Mutations in a minibinder against a gene transfer agent family protein

The target was a gene transfer agent family protein from Alphaproteobacteria, or possibly one domain of it.

Target sequence: MISGVTKQIGGTSETFRMTTRAMMEIEDALGAGIVDAMKGLKAGFRVGTVVRLLSACADNGSGRDLAWAQWAIDEIGLAAAGELMGEVAEAAFPEASSKGRQAKNAKGADRVK

Starting binder sequence: SIIEEIDKIADELFEKNFIKLFETPELKRKAREIARLGKRAAMKRTGGNEELAIISFLFREGAFFQTYPNDAEALEERIERLKRELQ

Computed backbone of the complex, before any changes:
Amino acid sequence: MISGVTKQIGGTSETFRMTTRAMMEIEDALGAGIVDAMKGLKAGFRVGTVVRLLSACADNGSGRDLAWAQWAIDEIGLAAAGELMGEVAEAAFPEASSKGRQAKNAKGADRVK
Amino acid sequence: SIIEEIDKIADELFEKNFIKLFETPELKRKAREIARLGKRAAMKRTGGNEELAIISFLFREGAFFQTYPNDAEALEERIERLKRELQ
Repeated sequence: MISGVTKQIGGTSETFRMTTRAMMEIEDALGAGIVDAMKGLKAGFRVGTVVRLLSACADNGSGRDLAWAQWAIDEIGLAAAGELMGEVAEAAFPEASSKGRQAKNAKGADRVK
Repeated sequence: SIIEEIDKIADELFEKNFIKLFETPELKRKAREIARLGKRAAMKRTGGNEELAIISFLFREGAFFQTYPNDAEALEERIERLKRELQ
């Protein structure tokens, strides 16, 4: 099970988790695979992307609507929301620390340790 | 090396997307320090996973830069926070 990240927002505790359902919703919203969608921030940081990610991951990964996510960012601020999404992404891919070994094993020779 | 490649990519992302938010040379210098420390923190947090480190850096530091570009006290506080995380 992917670990959740819990934050106090507006006096209530909310758990964010990038579940498979959340990942699928993010892919649909951003029109790209989950890794490419998160890398899309390279072209420019956009608040709307953070809103969609919070929306998808809220309620323990079941999701909440965009209006709720907008309210949540207003409550904690964009900087805290970015920290939160960083934590959520890091928790979602603990096996990704070995991703270079696993995914690139066909040409792992260039990685040569 | 992969480490040099990641540093280059993170530097390009910062210079292309964030540096112009900062109005003065002093604010830009603080922002560059945050970017340097933030890359190291992201690598530490992700156990050396370079791709995830870039994602972590963009979420955490990118959101911070957008929130406080001209707040010198916030920039100094961020620098100190990152230094504590790295020690």

Nothing was tested at the bench, and every structure and effect on binding below is a model's prediction.

Step 1 was Gly62Ala, in the binder's third helix. Relative to the starting design, it was predicted to bind worse. The glycine had only grazed target Phe45, and the new methyl group rested against that ring. Binder Tyr68 reached target Ala79, but binder Ser56 lost its packing against target Glu90. Even a small side chain here may have disturbed how the helix sat.

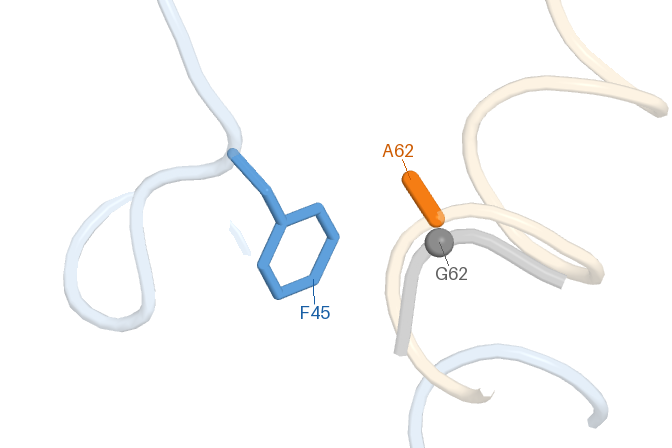
Gly62Ala beside target Phe45, with the old side chain in gray, the new one in orange and target residues in blue. The close-ups each come from a single predicted structure, whose polar contacts are dashed; the text counts only contacts that most of the models share.

Step 2 made Asn49Leu + Gly62Leu + Phe64Met. The binder bearing them was predicted to engage the target far less tightly than the running best, still the starting design. It could not be placed reliably. Binder Asn49, in a loop, had hydrogen-bonded to the backbone of target Ala96, which a leucine side chain cannot do. Leu62 added bulk where even alanine had fared poorly, and Phe64 had only brushed target Ala79. The blame could not be divided.

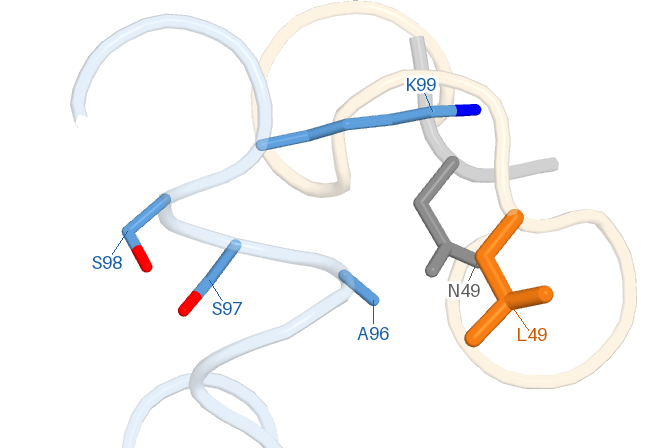
Asn49Leu with target Ala96, Ser97, Ser98 and Lys99.

Step 3 was Thr46Asp, in the binder's second helix. In this variant, the modelled interaction with the target was weakened. The threonine had lain at the edge of the interface, near target Glu90 and Ser97. The variant's position on the target was uncertain, but repulsion between the aspartate and Glu90 was a plausible cause.

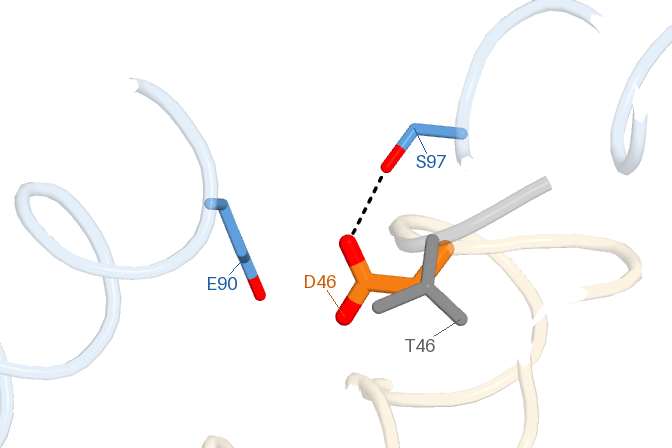
Thr46Asp with target Glu90 and Ser97.

Step 4 tried Ala63Gln, in the third helix. Relative to the running best, it was expected to bind worse. The alanine had nestled against target Phe45 and Leu78, and with glutamine no dependable arrangement of the complex emerged. A longer, polar side chain probably fitted this hydrophobic spot poorly.

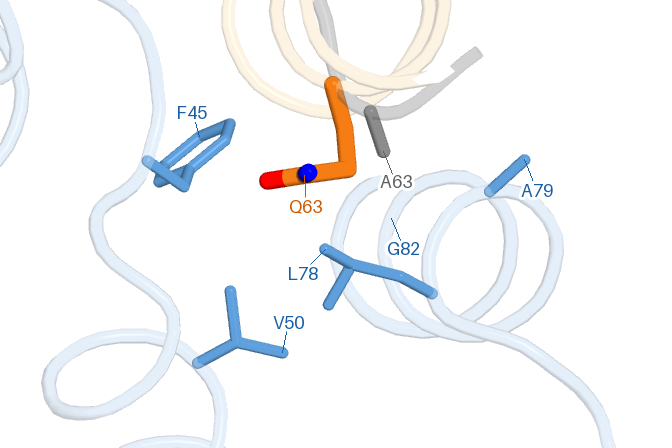
Ala63Gln among target Phe45, Val50, Leu78, Ala79 and Gly82.

Step 5 made Ser56Glu, also in the third helix. The binder bearing it was predicted to engage the target far less tightly than the running best. The serine had sat against target Glu90 and hydrogen-bonded to it. The variant had no trustworthy docked structure, though a larger side chain carrying the same charge as Glu90 would be expected to crowd and repel it.

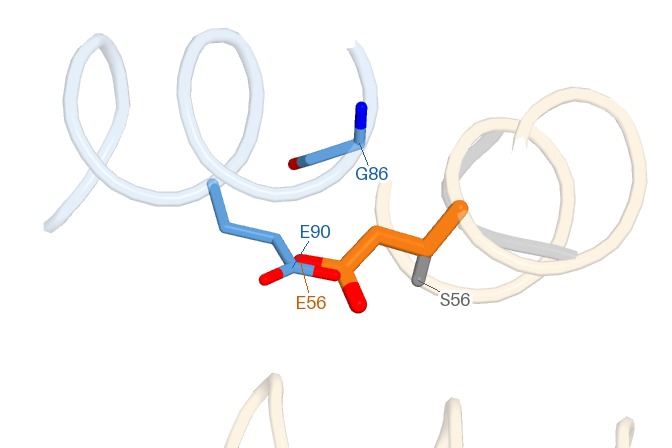
Ser56Glu, laid onto the earlier design's pose, with target Gly86 and Glu90.

Step 6 combined Glu51Leu + Ile54Met + Gln66Phe, all in the third helix. In this variant, the computed interaction was weakened. Binder Glu51 had formed a salt bridge with target Lys39, Ile54 had skimmed target Lys42, and Gln66 had leaned on target Phe45. Leucine could not keep the salt bridge, but with the binding geometry unresolved, no single mutation could be held responsible.

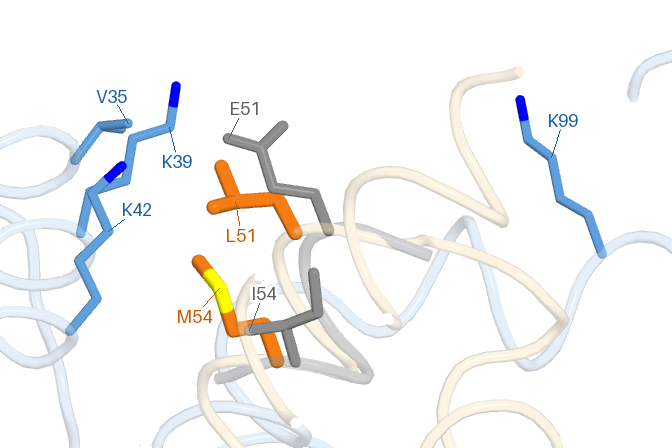
Glu51Leu and Ile54Met with target Val35, Lys39, Lys42 and Lys99.

Step 7 was Arg45Lys, in the binder's second helix. Relative to the running best, it was predicted to bind worse. The arginine had lain against target Glu90 and formed a salt bridge with it. Lysine kept the contact but lost the bridge. Positive charge alone seemed insufficient, perhaps because arginine reaches farther and can pair with both oxygens of a carboxylate.

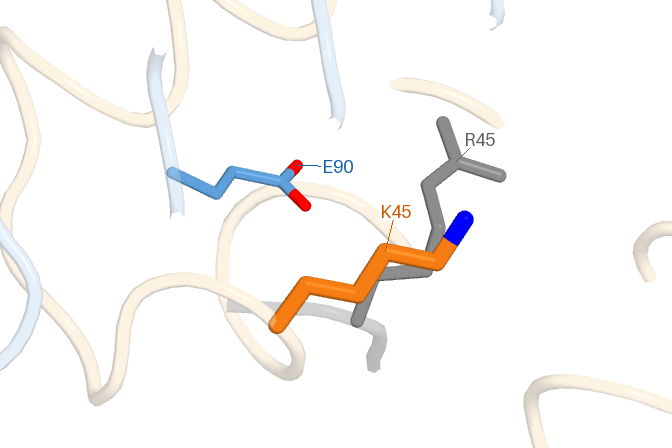
Arg45Lys beside target Glu90.

Step 8 made Lys39Leu, in the same binder helix. The binder bearing it was predicted to engage the target more tightly than the running best. Neither side chain made lasting contact with the target. Elsewhere, binder Glu51 gained a salt bridge to target Lys42, and binder Leu52 came against target Glu90. Any benefit was presumably indirect, and the contacts did not reveal how it arose. This variant became the running best.

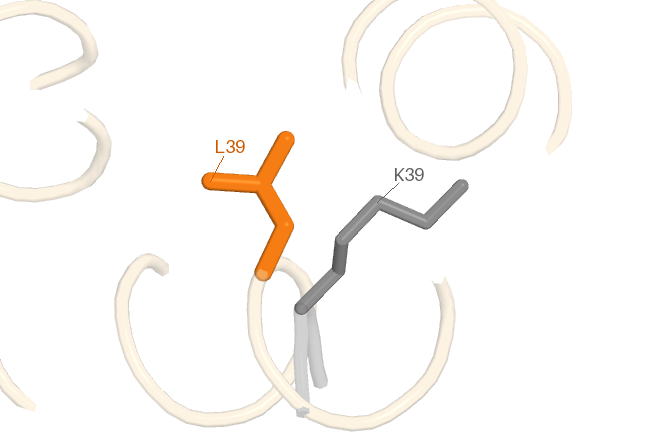
Lys39Leu in the binder, with no target residue close enough to be drawn.

Step 9 combined Leu52His + Phe59Leu + Ala63Met, along the third helix. In this variant, the modelled interaction was strengthened. Binder Leu52 had touched target Ala89, Glu90 and Phe93, whereas histidine kept Phe93 and hydrogen-bonded to Glu95. Binder Leu59 retained the phenylalanine's contacts with target Leu53 and Met85, giving up Leu41 and Val50 and adding Gly86. Binder Met63 extended beyond target Leu78 to Phe45, Val47, Val50 and Gly82. The binder also settled into a different position, and this step alone could not show which mutation helped. All three were carried forward.

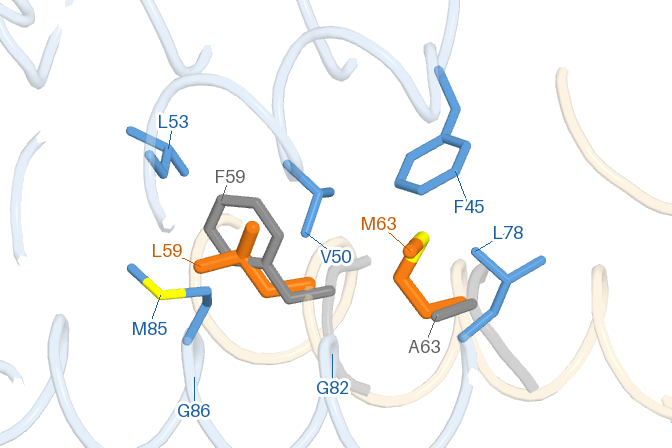
Phe59Leu and Ala63Met among target Phe45, Val50, Leu53, Leu78, Gly82, Met85 and Gly86.

Step 10 tried Glu51Arg. Relative to the new running best, it was expected to bind worse. In that design binder Glu51 only grazed target Val35, and arginine made fuller contact with it. The binder moved, however, and its Lys16 and Asn17 lost their contacts with target Ala43 and Phe45, respectively. A positive charge may have been unwelcome near target Lys39 and Lys42, both earlier partners of the glutamate.

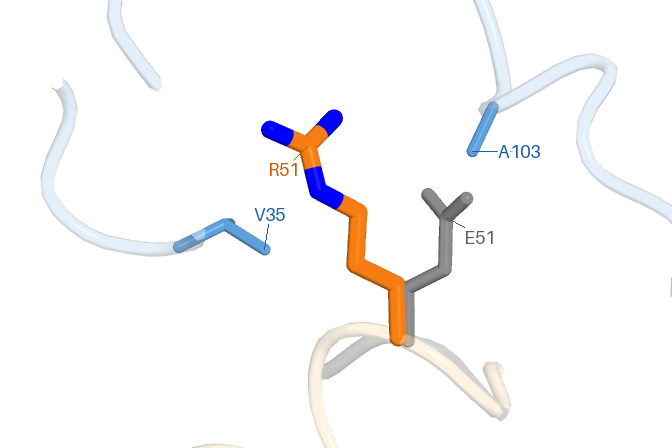
Glu51Arg with target Val35 and Ala103, the old binder laid onto the new pose.

Step 11 made Ile54Ala + Arg60Ala + Leu75Ile. The binder bearing them was predicted to engage the target far less tightly than the running best. Binder Arg60, in the third helix, had formed salt bridges with target Glu83 and Glu90, and alanine merely touched Glu83. Ala54 lost most of the isoleucine's contact with target Lys42, while position 75, in the fourth helix, stayed off the interface. The missing salt bridges were the likeliest cause, although Arg60Ala was never tried alone.

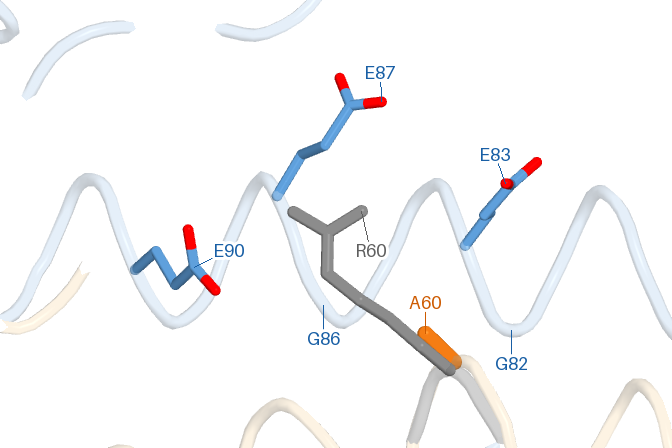
Arg60Ala with target Gly82, Glu83, Gly86, Glu87 and Glu90.

Step 12 was Met63Ala, restoring the original residue. In this variant, the computed interaction was greatly strengthened. Alanine kept target Phe45 and Leu78 but gave up Val47, Val50 and Gly82. Binder Ile55 gained target Val35 and Lys39, and binder Asn17 exchanged its hydrogen bond to the backbone of target Phe45 for one to that of Gly44. Despite touching more of the target, methionine may have kept the helix from seating well. The predicted gain at step 9 therefore seemed to come from Leu52His, Phe59Leu or both. This variant became the running best.

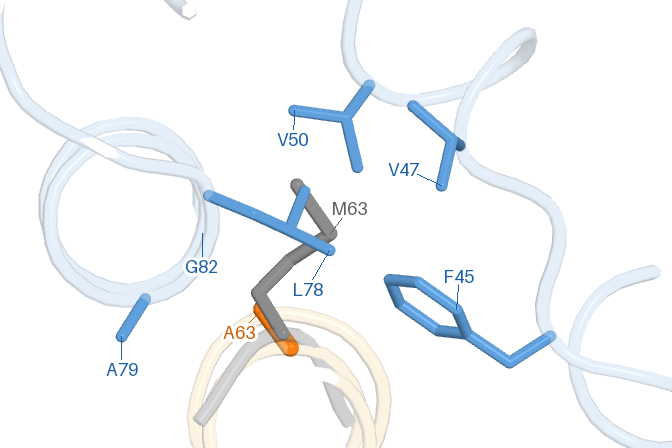
Met63Ala among target Phe45, Val47, Val50, Leu78, Ala79 and Gly82.

Step 13 tried Glu51Pro. Relative to the running best, it was predicted to bind far worse. Binder Glu51 had regained its salt bridge with target Lys39, and proline made no consistent contact. Its neighbors suffered too, with binder His52 losing target Glu95 and binder Ile55 losing target Val35. Besides removing the charge, proline's rigid ring may have distorted the start of the third helix.

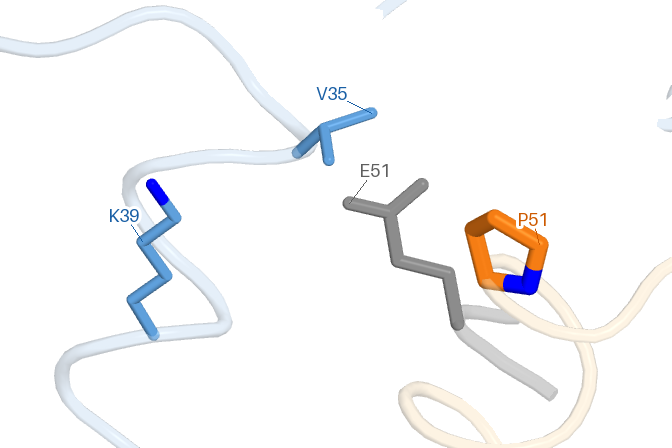
Glu51Pro with target Val35 and Lys39.

Step 14 made Phe64Ile, in the third helix. The binder bearing it was predicted to engage the target about as tightly as the running best. Both side chains only brushed target Ala79, so the swap changed little at the interface. The running best kept its phenylalanine.

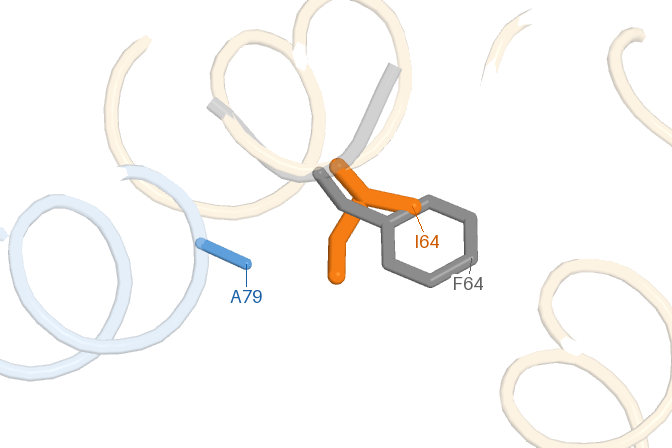
Phe64Ile beside target Ala79.

Step 15 combined Leu13Lys + Lys16Arg + Leu58Gln. In this variant, the modelled interaction was weakened. Binder Leu13, in the first helix, and Leu58, in the third, had both rested on target Lys42. Lys13 hardly reached it, Gln58 kept only target Leu41, and position 16 remained marginal. Binder Ile54 also lost Lys42, and binder Asn17 lost its bond to target Gly44. The mutations were not separated, but the pattern suggested that the hydrocarbon stem of Lys42 favors nonpolar neighbors.

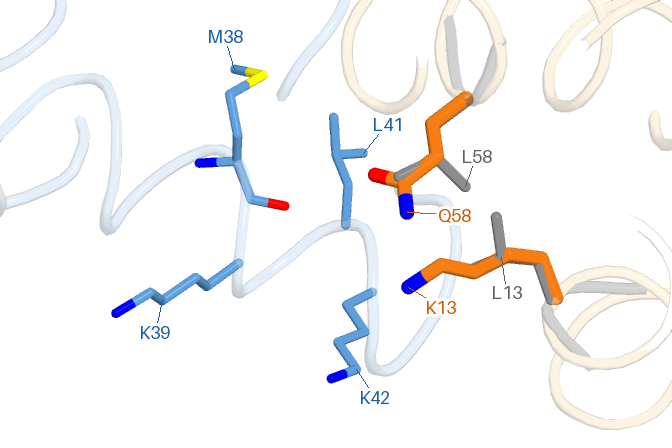
Leu58Gln and Leu13Lys with target Met38, Lys39, Leu41 and Lys42.

Step 16 tried Leu59Ile + Arg60Val + Ala63Tyr. Relative to the running best, the variant was expected to bind far worse. The model found no convincing way to dock it. Binder Leu59 had occupied the patch formed by target Leu41, Leu53, Met85 and Gly86, and isoleucine branches differently. Valine could not replace the salt bridges from binder Arg60 to target Glu83 and Glu90, and tyrosine brought bulk where alanine had outdone larger residues. Any of these could have contributed.

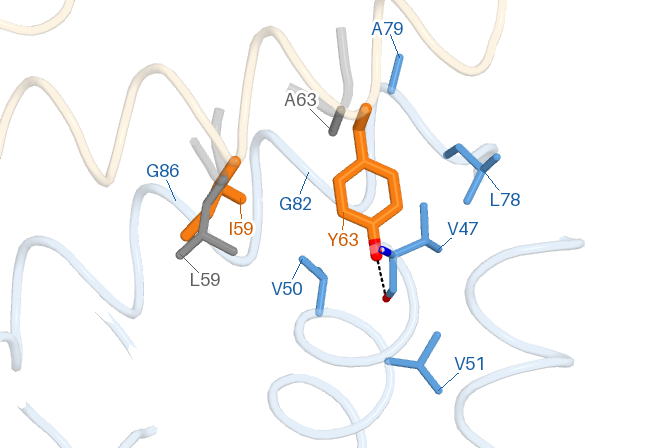
Leu59Ile and Ala63Tyr with target Val47, Val50, Val51, Leu78, Ala79, Gly82 and Gly86.

Step 17 made His52Glu + Ile55Phe + Leu58Asn, all in the third helix. The binder bearing them was predicted to engage the target far less tightly than the running best. Binder Glu52 still touched target Phe93 but lost the hydrogen bond to Glu95, whose charge it shared. Binder Phe55 kept target Met38 and Phe93 and added Ala89, at the expense of Val35 and Lys39. Binder Asn58 left target Leu41 and Lys42 and only skimmed Phe45. Polar pairing and hydrophobic fit changed together, so their effects could not be told apart.

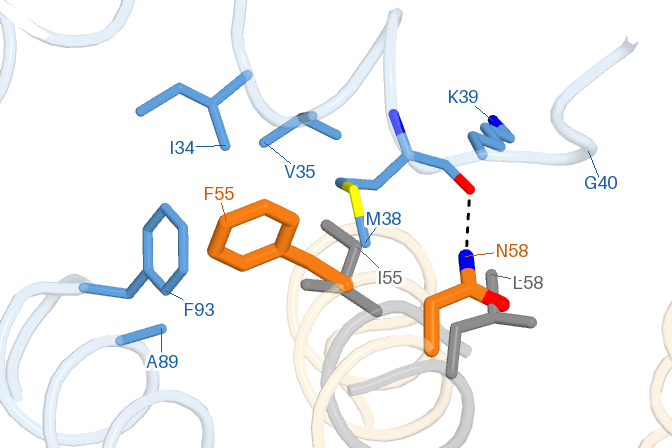
Ile55Phe and Leu58Asn with target Val35, Met38, Lys39, Ala89 and Phe93.

Step 18 was Phe18Leu, in the binder's first helix. In this variant, the computed interaction was weakened. The phenylalanine had met target Phe45, a loop residue, and leucine made no sustained contact. Binder Asn17 next door gained target Ala43 but lost its hydrogen bond to Gly44, and binder His52 and Ile54 also lost packing. The larger aromatic ring probably helped hold the first helix against the target's loop.

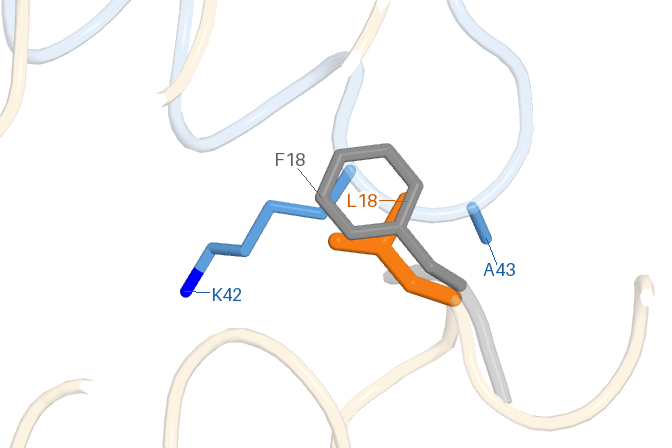
Phe18Leu with target Lys42 and Ala43, the old binder laid onto the new pose.

Step 19 tried Ser56Asn. Relative to the running best, it was predicted to bind worse. Like serine, asparagine lay against target Glu90 and hydrogen-bonded to it. The losses came elsewhere, as binder Ile55, Leu59 and Tyr68 parted from target Phe93, Leu53 and Ala79, respectively, and binder Glu61 came close to the like-charged target Glu83. Together with Ser56Glu, this suggested that the site has room for little more than serine.

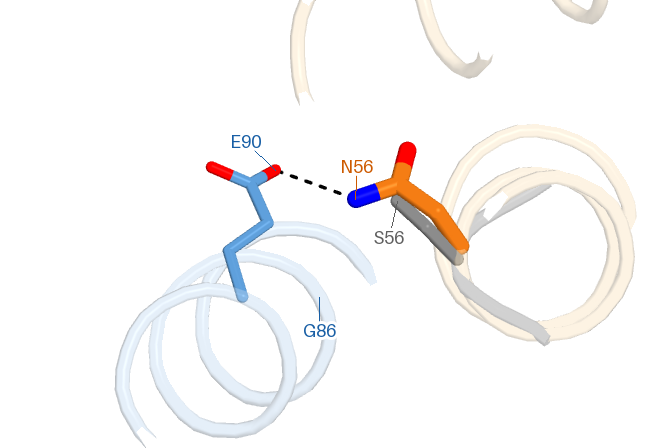
Ser56Asn with target Gly86 and Glu90.

The best design overall was the one from step 12, which differed from the start by Lys39Leu + Leu52His + Phe59Leu. It was predicted to bind far better than the starting design, and its interface was modelled with confidence.

Final binder sequence: SIIEEIDKIADELFEKNFIKLFETPELKRKAREIARLGLRAAMKRTGGNEEHAIISFLLREGAFFQTYPNDAEALEERIERLKRELQ

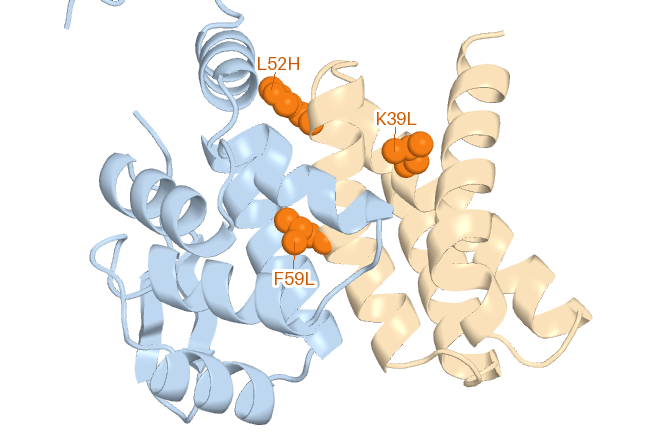
The whole final complex, with the target in pale blue, the binder in pale orange and the side chains that differ from the start as orange spheres.

The predictions favored a binder whose third helix lay close against the target, with hydrophobic side chains of moderate size at its center. Binder Ile55 covered target Val35, Met38 and Phe93, binder Leu58 met target Leu41 and Lys42, and binder Leu59 reached target Leu41, Leu53 and Met85. Support for these residues came only from combined mutations. Single mutations argued for small residues at the tight spots, namely binder Ser56 against target Glu90, and binder Gly62 and Ala63 beside target Phe45. That ring also favored an aromatic partner at binder position 18.

Around this center, the predictions favored complementary polar groups: binder Arg45 and Arg60 for target Glu90 and Glu83, binder Glu51 for target Lys39, and possibly binder His52 for target Glu95. Leucine was preferred to lysine at binder position 39, away from the interface, and position 64 tolerated isoleucine. The things to avoid were acidic residues facing target Glu90, arginine or proline at binder position 51, probably polar residues at binder position 58, and extra bulk at binder positions 56, 62 and 63, even when it added contacts.